# Antibody substitutions against a Caldisericum exile DUF3783 protein

A glutamate on a target helix sits where loops from both antibody chains meet, beside a patch of tryptophan and leucine. The target is the DUF3783 domain-containing protein from Caldisericum exile, and the binder is an antibody Fv. All structures and outcomes here are model predictions, and none comes from an experiment.

Target sequence: MAKKFLLLGNFTNEEIVKIMQKVKEVINIEDVIFATLTETVKEWKVKDWLKELEEEDAYFKKQKSNK

Starting design: VH: QVQLPESGPRLVKPSETLSLTCSVSGESIDDFFYAWTWIRQHPGKGLEWIGNIEYDGDTDYSPSLKTRLTISIDTSKNQFYLRLNSATAADTAVYYCARPIGVLDFAHWIFPYFDVWGQGTTVTVSS VL: DIVMTQSPLSLPVTPGEPASISCRSSQSVGYRPDYNLLDWYLQKPGQSPQLLIYLASDRLSGVPDRFSGSGSGTYFTLKISRVEAEDVGVYYCMQSLTSPRTFGQGTKVEIK

Numbering is sequential along each chain. H: and L: mark the binder's heavy and light chains, and target residues have no prefix. Each trial is compared with the parent sequence, the best design up to that point.

## 1. H:Y34 and H:A107

Y to F at position H:34, with A to G at position H:107, ranks about level with the parent sequence, which is retained. In CDR-H1, phenylalanine still rests on V17 but lacks the hydroxyl that bonds to Q21. In CDR-H3, glycine gives up close contact with L53 and E56, including a backbone hydrogen bond to E56. The contacts do not explain why these losses cost so little.

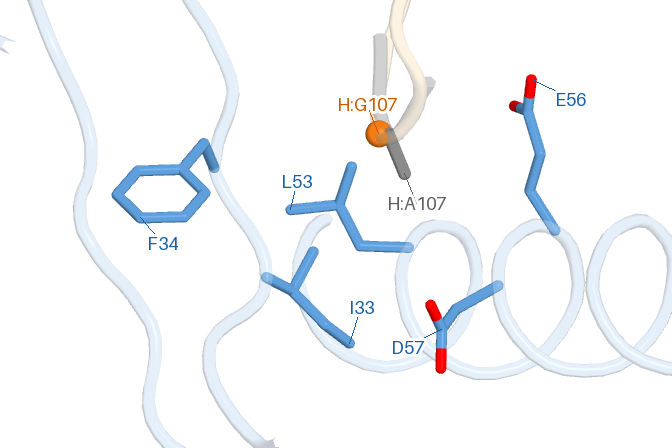
A to G at position H:107 near I33, F34, L53 and E56, with the old residue gray, the new one orange and target residues blue. Only one of the repeated predictions is pictured each time, with dashes for its possible hydrogen bonds; the text counts only contacts that most of the models share.

## 2. H:W109

W to L at position H:109 ranks far better and is carried forward. The CDR-H3 tryptophan lies against M20, whereas leucine only grazes it, and nearby H:L104 now reaches I16. The bulky indole may have been keeping the loop from settling onto this hydrophobic surface.

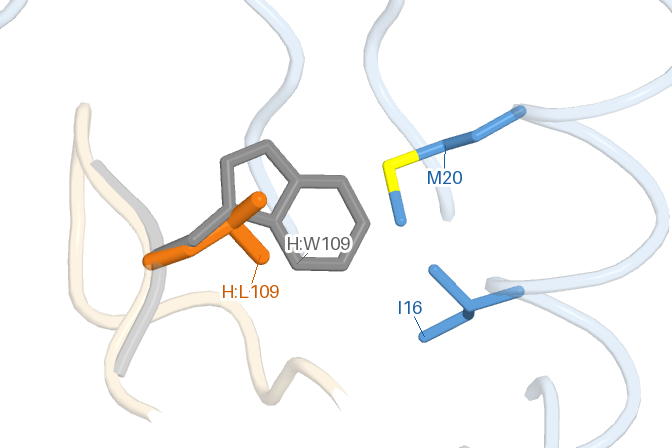
W to L at position H:109, with I16 and M20.

## 3. H:Y34 and H:I101

Together, Y to F at position H:34 and I to V at position H:101 outperform the parent sequence in silico, and both are kept. Either ring at H:34 contacts V17. The shorter valine in CDR-H3 draws back from V17, only brushing it and N13, while H:F33 loses V17. Less bulk may suit this helix, though neither substitution can be credited alone.

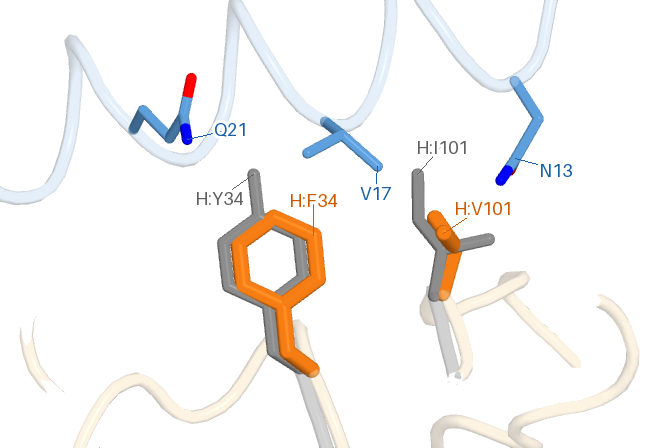
Y to F at position H:34 and I to V at position H:101, with N13, V17 and Q21.

## 4. H:D105 and H:F111

With D to L at position H:105 and F to P at position H:111, the design scores far below the parent sequence and is dropped. H:105 stays at the fringe of E56, and H:111 has no stable target contact in either form. Elsewhere, L:Y31 and L:D34 gain hydrogen bonds, but CDR-H1 loses contacts with V17, M20 and F34. Proline restricts the backbone and might distort CDR-H3, shifting its neighbours.

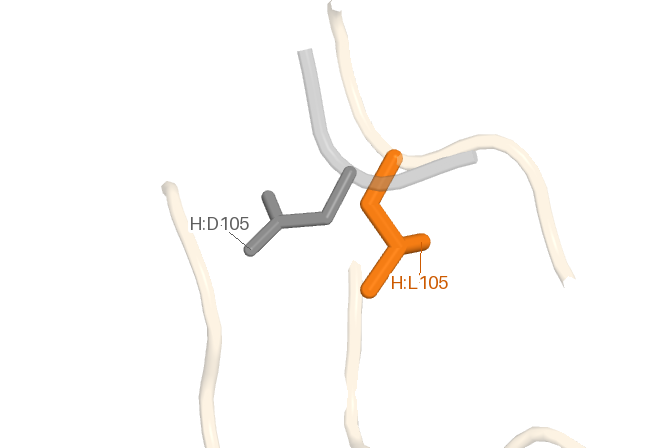
D to L at position H:105, with no target residue close enough to draw.

## 5. H:V101

V to H at position H:101 ranks far worse, so valine stays. Histidine presses against N13 and V17, which valine hardly reaches, but H:A107 loses D57, and L:L60 and L:S61 lose E14. The ring plausibly acts as a wedge, adding local contact at the expense of the wider fit.

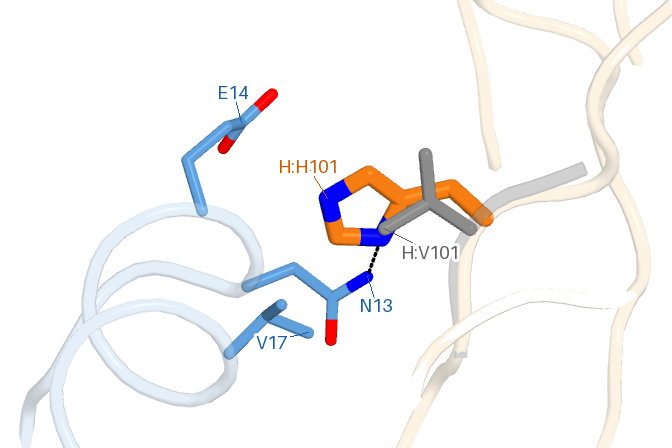
V to H at position H:101 beside N13, E14 and V17.

## 6. L:D34 and L:R59

The combination of D to K at position L:34 and R to K at position L:59 underperforms in silico and is set aside. The CDR-L1 aspartate contacts E39, while lysine finds no lasting partner despite its complementary charge. L:59 in CDR-L2 remains marginal to E14, and H:F106 loses W44. Either lost contact could contribute.

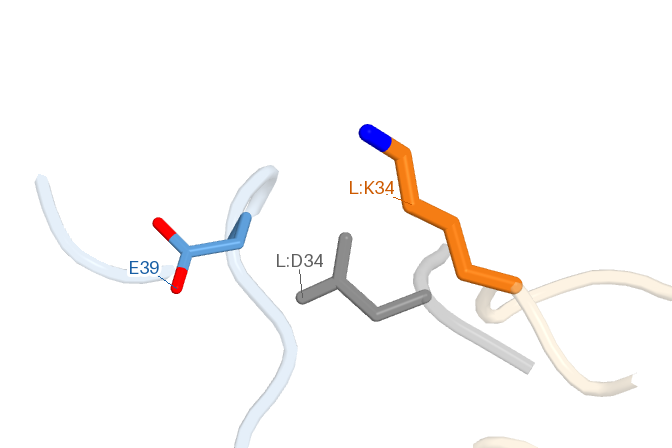
D to K at position L:34, with E39.

## 7. H:F33 and H:D105

F to V at position H:33 plus D to L at position H:105 scores above the parent sequence and replaces it. Valine keeps the ring's contacts with M20 and Q21 and adds V17. H:D31 trades its K24 salt bridge for a hydrogen bond to Q21, H:L104 gains M20, and L:Y31 bonds to E56.

H:105 still only skirts E56, but leucine removes a negative charge near that glutamate, which may help. The same substitution appears in trial 4, making the proline the likelier cause of that decline.

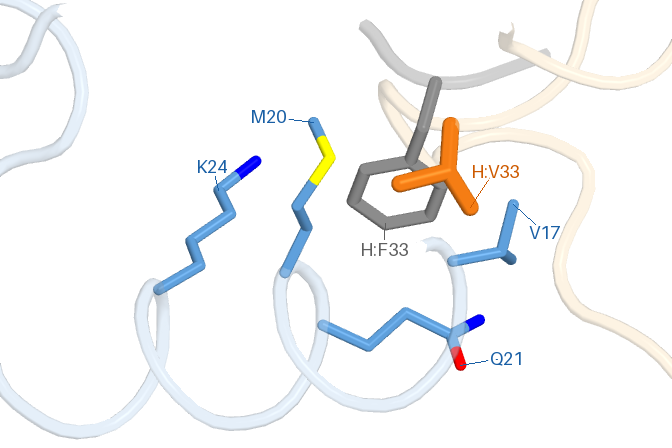
F to V at position H:33 among V17, M20, Q21 and K24.

## 8. L:S61

S to N at position L:61 leaves the ranking essentially unchanged and is not adopted. Both residues hydrogen-bond to E14 through the CDR-L2 backbone, which probably explains the tolerance for another small polar side chain.

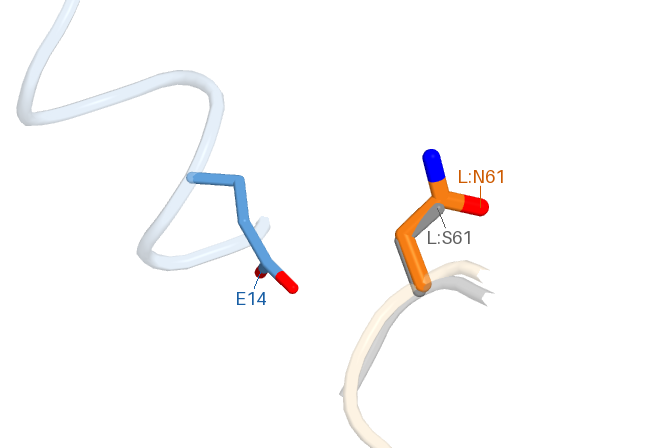
S to N at position L:61 next to E14.

## 9. H:F32 and L:R32

Pairing F to Q at position H:32 with R to F at position L:32 ranks far worse, and neither is kept. Glutamine leaves M20 and only skims K24 and I29, all of which the phenylalanine covers. On the light chain, salt bridges to E52 and E56 give way to ring contacts with T40 and W44, and L:Y31 loses its bond to E56. Both the lost hydrophobic cover and the lost charge pairing are plausible causes.

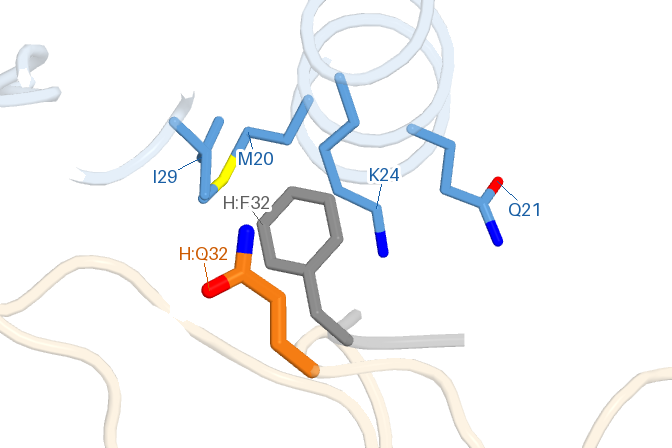
F to Q at position H:32, with M20, Q21, K24 and I29.

## 10. H:E27 and H:A107

A design carrying E to T at position H:27 and A to K at position H:107 scores far below the parent sequence, which stands. H:27 loses only a faint contact with Q21. Alanine fits against L53, E56 and D57, with its backbone bonded to E56, whereas lysine keeps L53 and bonds to the backbone of L53 and E55. H:L104 also loses I16, H:F106 loses E56, and the bridge from H:D56 to K64 breaks, suggesting that the long side chain displaces its surroundings.

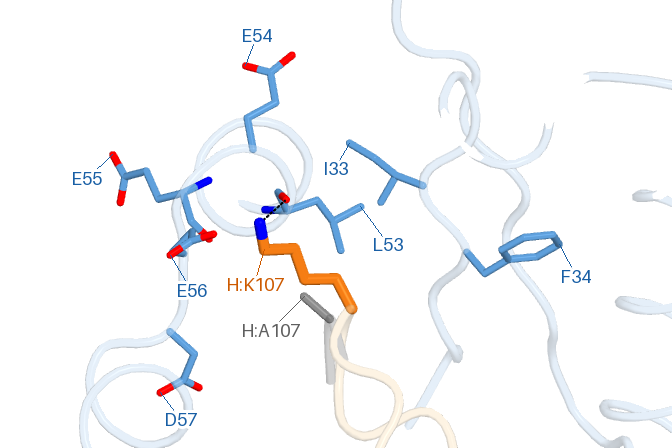
A to K at position H:107 near L53, E55, E56 and D57.

## 11. H:V103 and H:H108

V to S at position H:103 and H to N at position H:108 jointly underperform in silico by a wide margin and are discarded. Serine loses valine's slight contact with N13. Asparagine bonds to D57, replacing histidine's hydrogen bond to E56 and its contact with F60, and H:A107 loses its backbone bond to E56. The disruption around E56 seems the likelier cause, though it is not isolated.

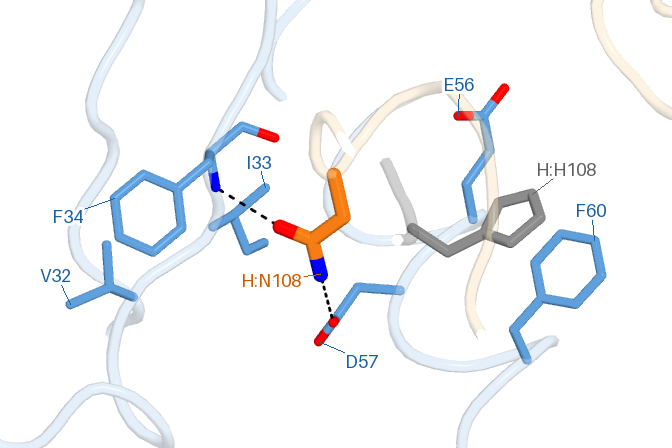
H to N at position H:108, with E56, D57 and F60.

## 12. H:F106

F to K at position H:106 ranks worse, and phenylalanine remains. Its ring nestles among W44, W49, E52, L53 and E56. Lysine forms a salt bridge with E52 and still touches E56, but abandons the tryptophans and L53, while L:R32 loses its bridge to E56. A new charge pair apparently cannot make up for leaving this hydrophobic pocket.

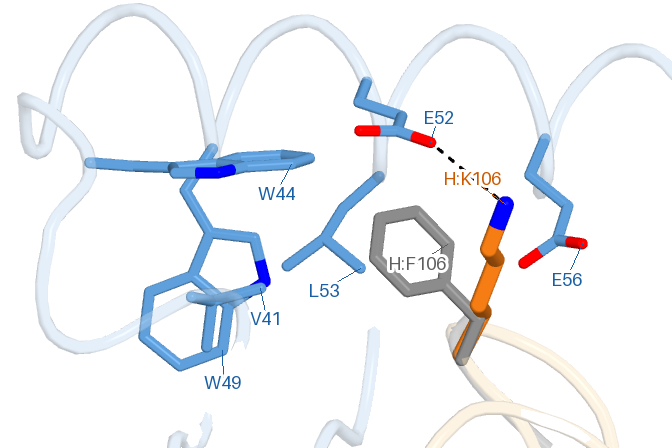
F to K at position H:106 among W44, W49, E52, L53 and E56.

## 13. H:H108 and L:L60

H to Y at position H:108, made alongside L to A at position L:60, scores far below the parent sequence and is not kept. Tyrosine preserves the F60 contact but not the hydrogen bond to E56, and alanine loses a marginal contact with E14. L:Y31 also loses its E56 bond, and H:F106 leaves W49. Read with trial 11, this suggests that histidine suits H:108 by serving E56 and F60 at once.

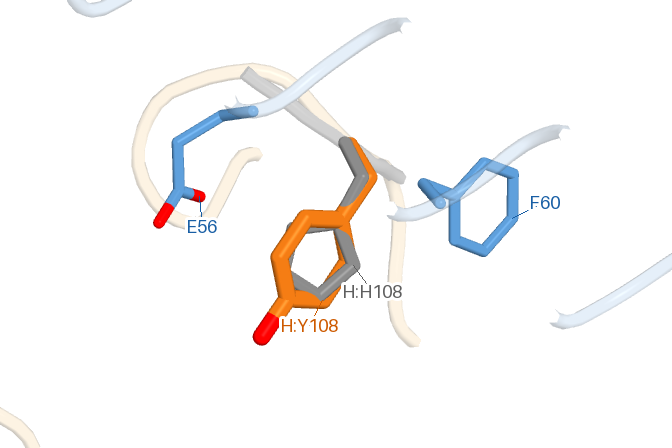
H to Y at position H:108 beside E56 and F60.

## 14. H:F32

F to Y at position H:32 scores on a par with the parent sequence, so phenylalanine stays. Tyrosine covers the same M20, K24 and I29 surface and adds a hydrogen bond to the M20 backbone, while L:S61 loses its bond to E14. The shared aromatic ring appears to matter more than the hydroxyl.

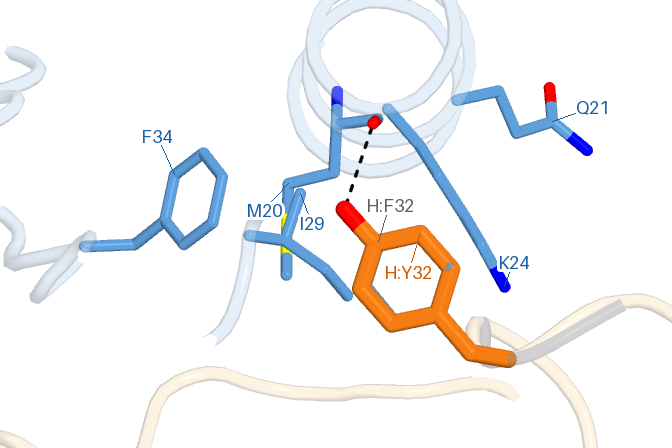
F to Y at position H:32, with M20, K24 and I29.

## 15. H:F106 and L:S61

With F to L at position H:106 and S to R at position L:61, the design ranks far worse and is dropped. Leucine holds L53 and E56 but no longer reaches W44, W49 or E52. Arginine keeps the backbone bond to E14 while bringing a positive charge close to K18. An underfilled pocket and charge repulsion may both contribute.

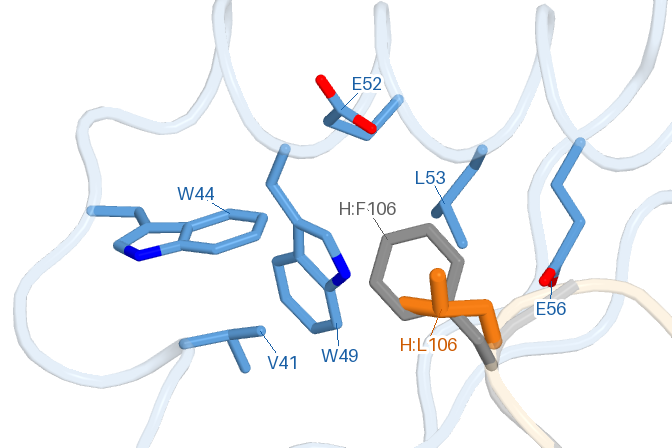
F to L at position H:106 near W44, W49, E52, L53 and E56.

## 16. H:L104 and L:Y54

The ranking hardly moves after L to I at position H:104 and Y to W at position L:54, and the parent sequence is retained. Isoleucine matches leucine's contacts with I16, M20 and the strand residues F34, A35 and T36. At framework position L:54, either ring leans on N13. These conservative substitutions seem tolerated, even though H:F34 loses V17 and L:S61 loses its bond to E14.

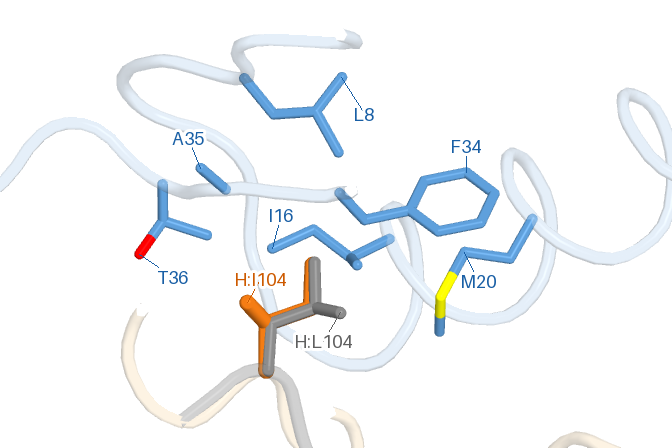
L to I at position H:104, with I16, M20, F34, A35 and T36.

## 17. H:L104 and L:Y35

L to F at position H:104 with Y to N at position L:35 underperforms heavily in silico, and both are set aside. Phenylalanine retains M20 and F34 but loses I16, A35 and T36. Asparagine gives up tyrosine's light touch on T36 and T38. A flat ring may fit between helix and strand less well than a branched side chain, although the light-chain substitution could share responsibility.

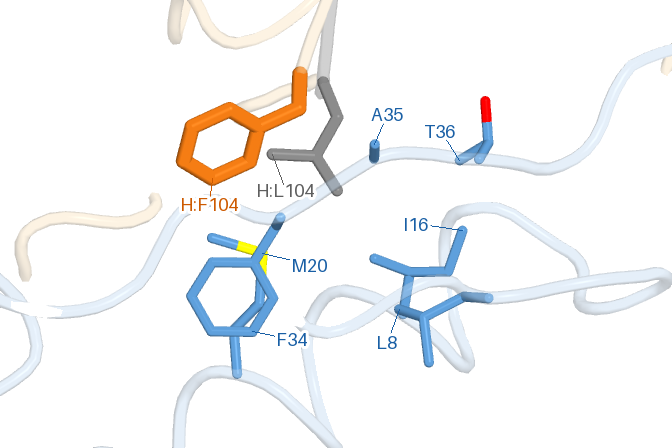
L to F at position H:104 among I16, M20, F34, A35 and T36.

## 18. L:Y31 and L:S61

Y to S at position L:31 plus S to Y at position L:61 scores below the parent sequence and is not adopted. Serine loses both the hydrogen bond and the packing that L:Y31 offers E56, and neighbouring L:R32 loses its bridge to E52. L:61 keeps its backbone bond to E14, so the contacts point more toward the CDR-L1 substitution.

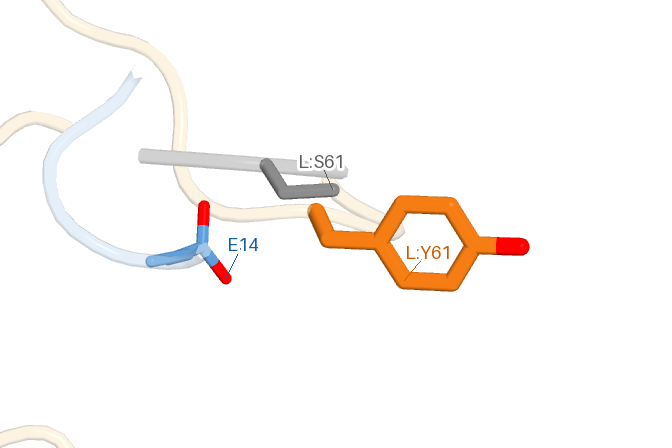
S to Y at position L:61 next to E14.

## The resulting design

The best design is the one from trial 7, which ranks far better than the start and has a confidently predicted interface. It carries F to V at position H:33, Y to F at position H:34, I to V at position H:101, D to L at position H:105 and W to L at position H:109.

Final sequence: VH: QVQLPESGPRLVKPSETLSLTCSVSGESIDDFVFAWTWIRQHPGKGLEWIGNIEYDGDTDYSPSLKTRLTISIDTSKNQFYLRLNSATAADTAVYYCARPVGVLLFAHLIFPYFDVWGQGTTVTVSS VL: DIVMTQSPLSLPVTPGEPASISCRSSQSVGYRPDYNLLDWYLQKPGQSPQLLIYLASDRLSGVPDRFSGSGSGTYFTLKISRVEAEDVGVYYCMQSLTSPRTFGQGTKVEIK

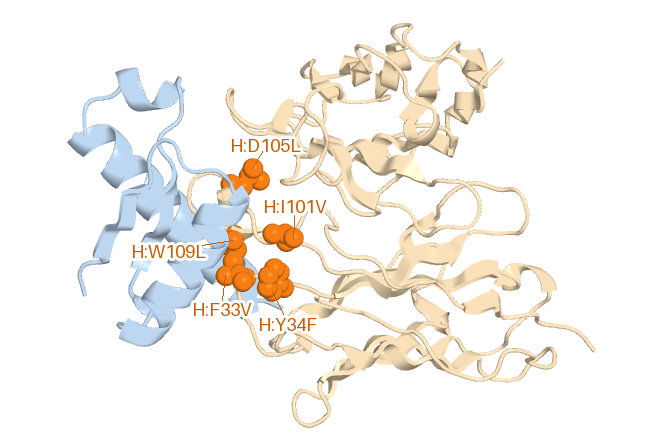
The whole final complex, with the target pale blue, the binder pale orange and side chains that differ from the start as orange spheres.

## What this target wants from a binder

The predictions favor hydrophobic side chains sized to their sites: phenylalanine at H:106 against W44, W49 and L53, leucine or isoleucine at H:104 between helix and strand, and phenylalanine or tyrosine at H:32 over M20 and I29. Along the V17 and M20 helix they favor modest bulk. Leucine at H:109 is the only improvement shown in isolation, while the valines at H:33 and H:101 each arrive with a partner substitution.

Around E56, the favored arrangement combines hydrogen bonds from H:H108, L:Y31 and the H:A107 backbone with salt bridges from L:R32 to E52 and E56. H:D56 and H:D58 pair with the target's terminal lysines K64 and K67, though no trial tests them.

The predictions argue against tryptophan at H:109, histidine at H:101 and lysine at H:106. Paired trials also cast doubt on proline at H:111, lysine at H:107, glutamine at H:32, phenylalanine at H:104 and a positive charge near K18. A new local contact is a poor guide to ranking when the neighbouring loops lose theirs.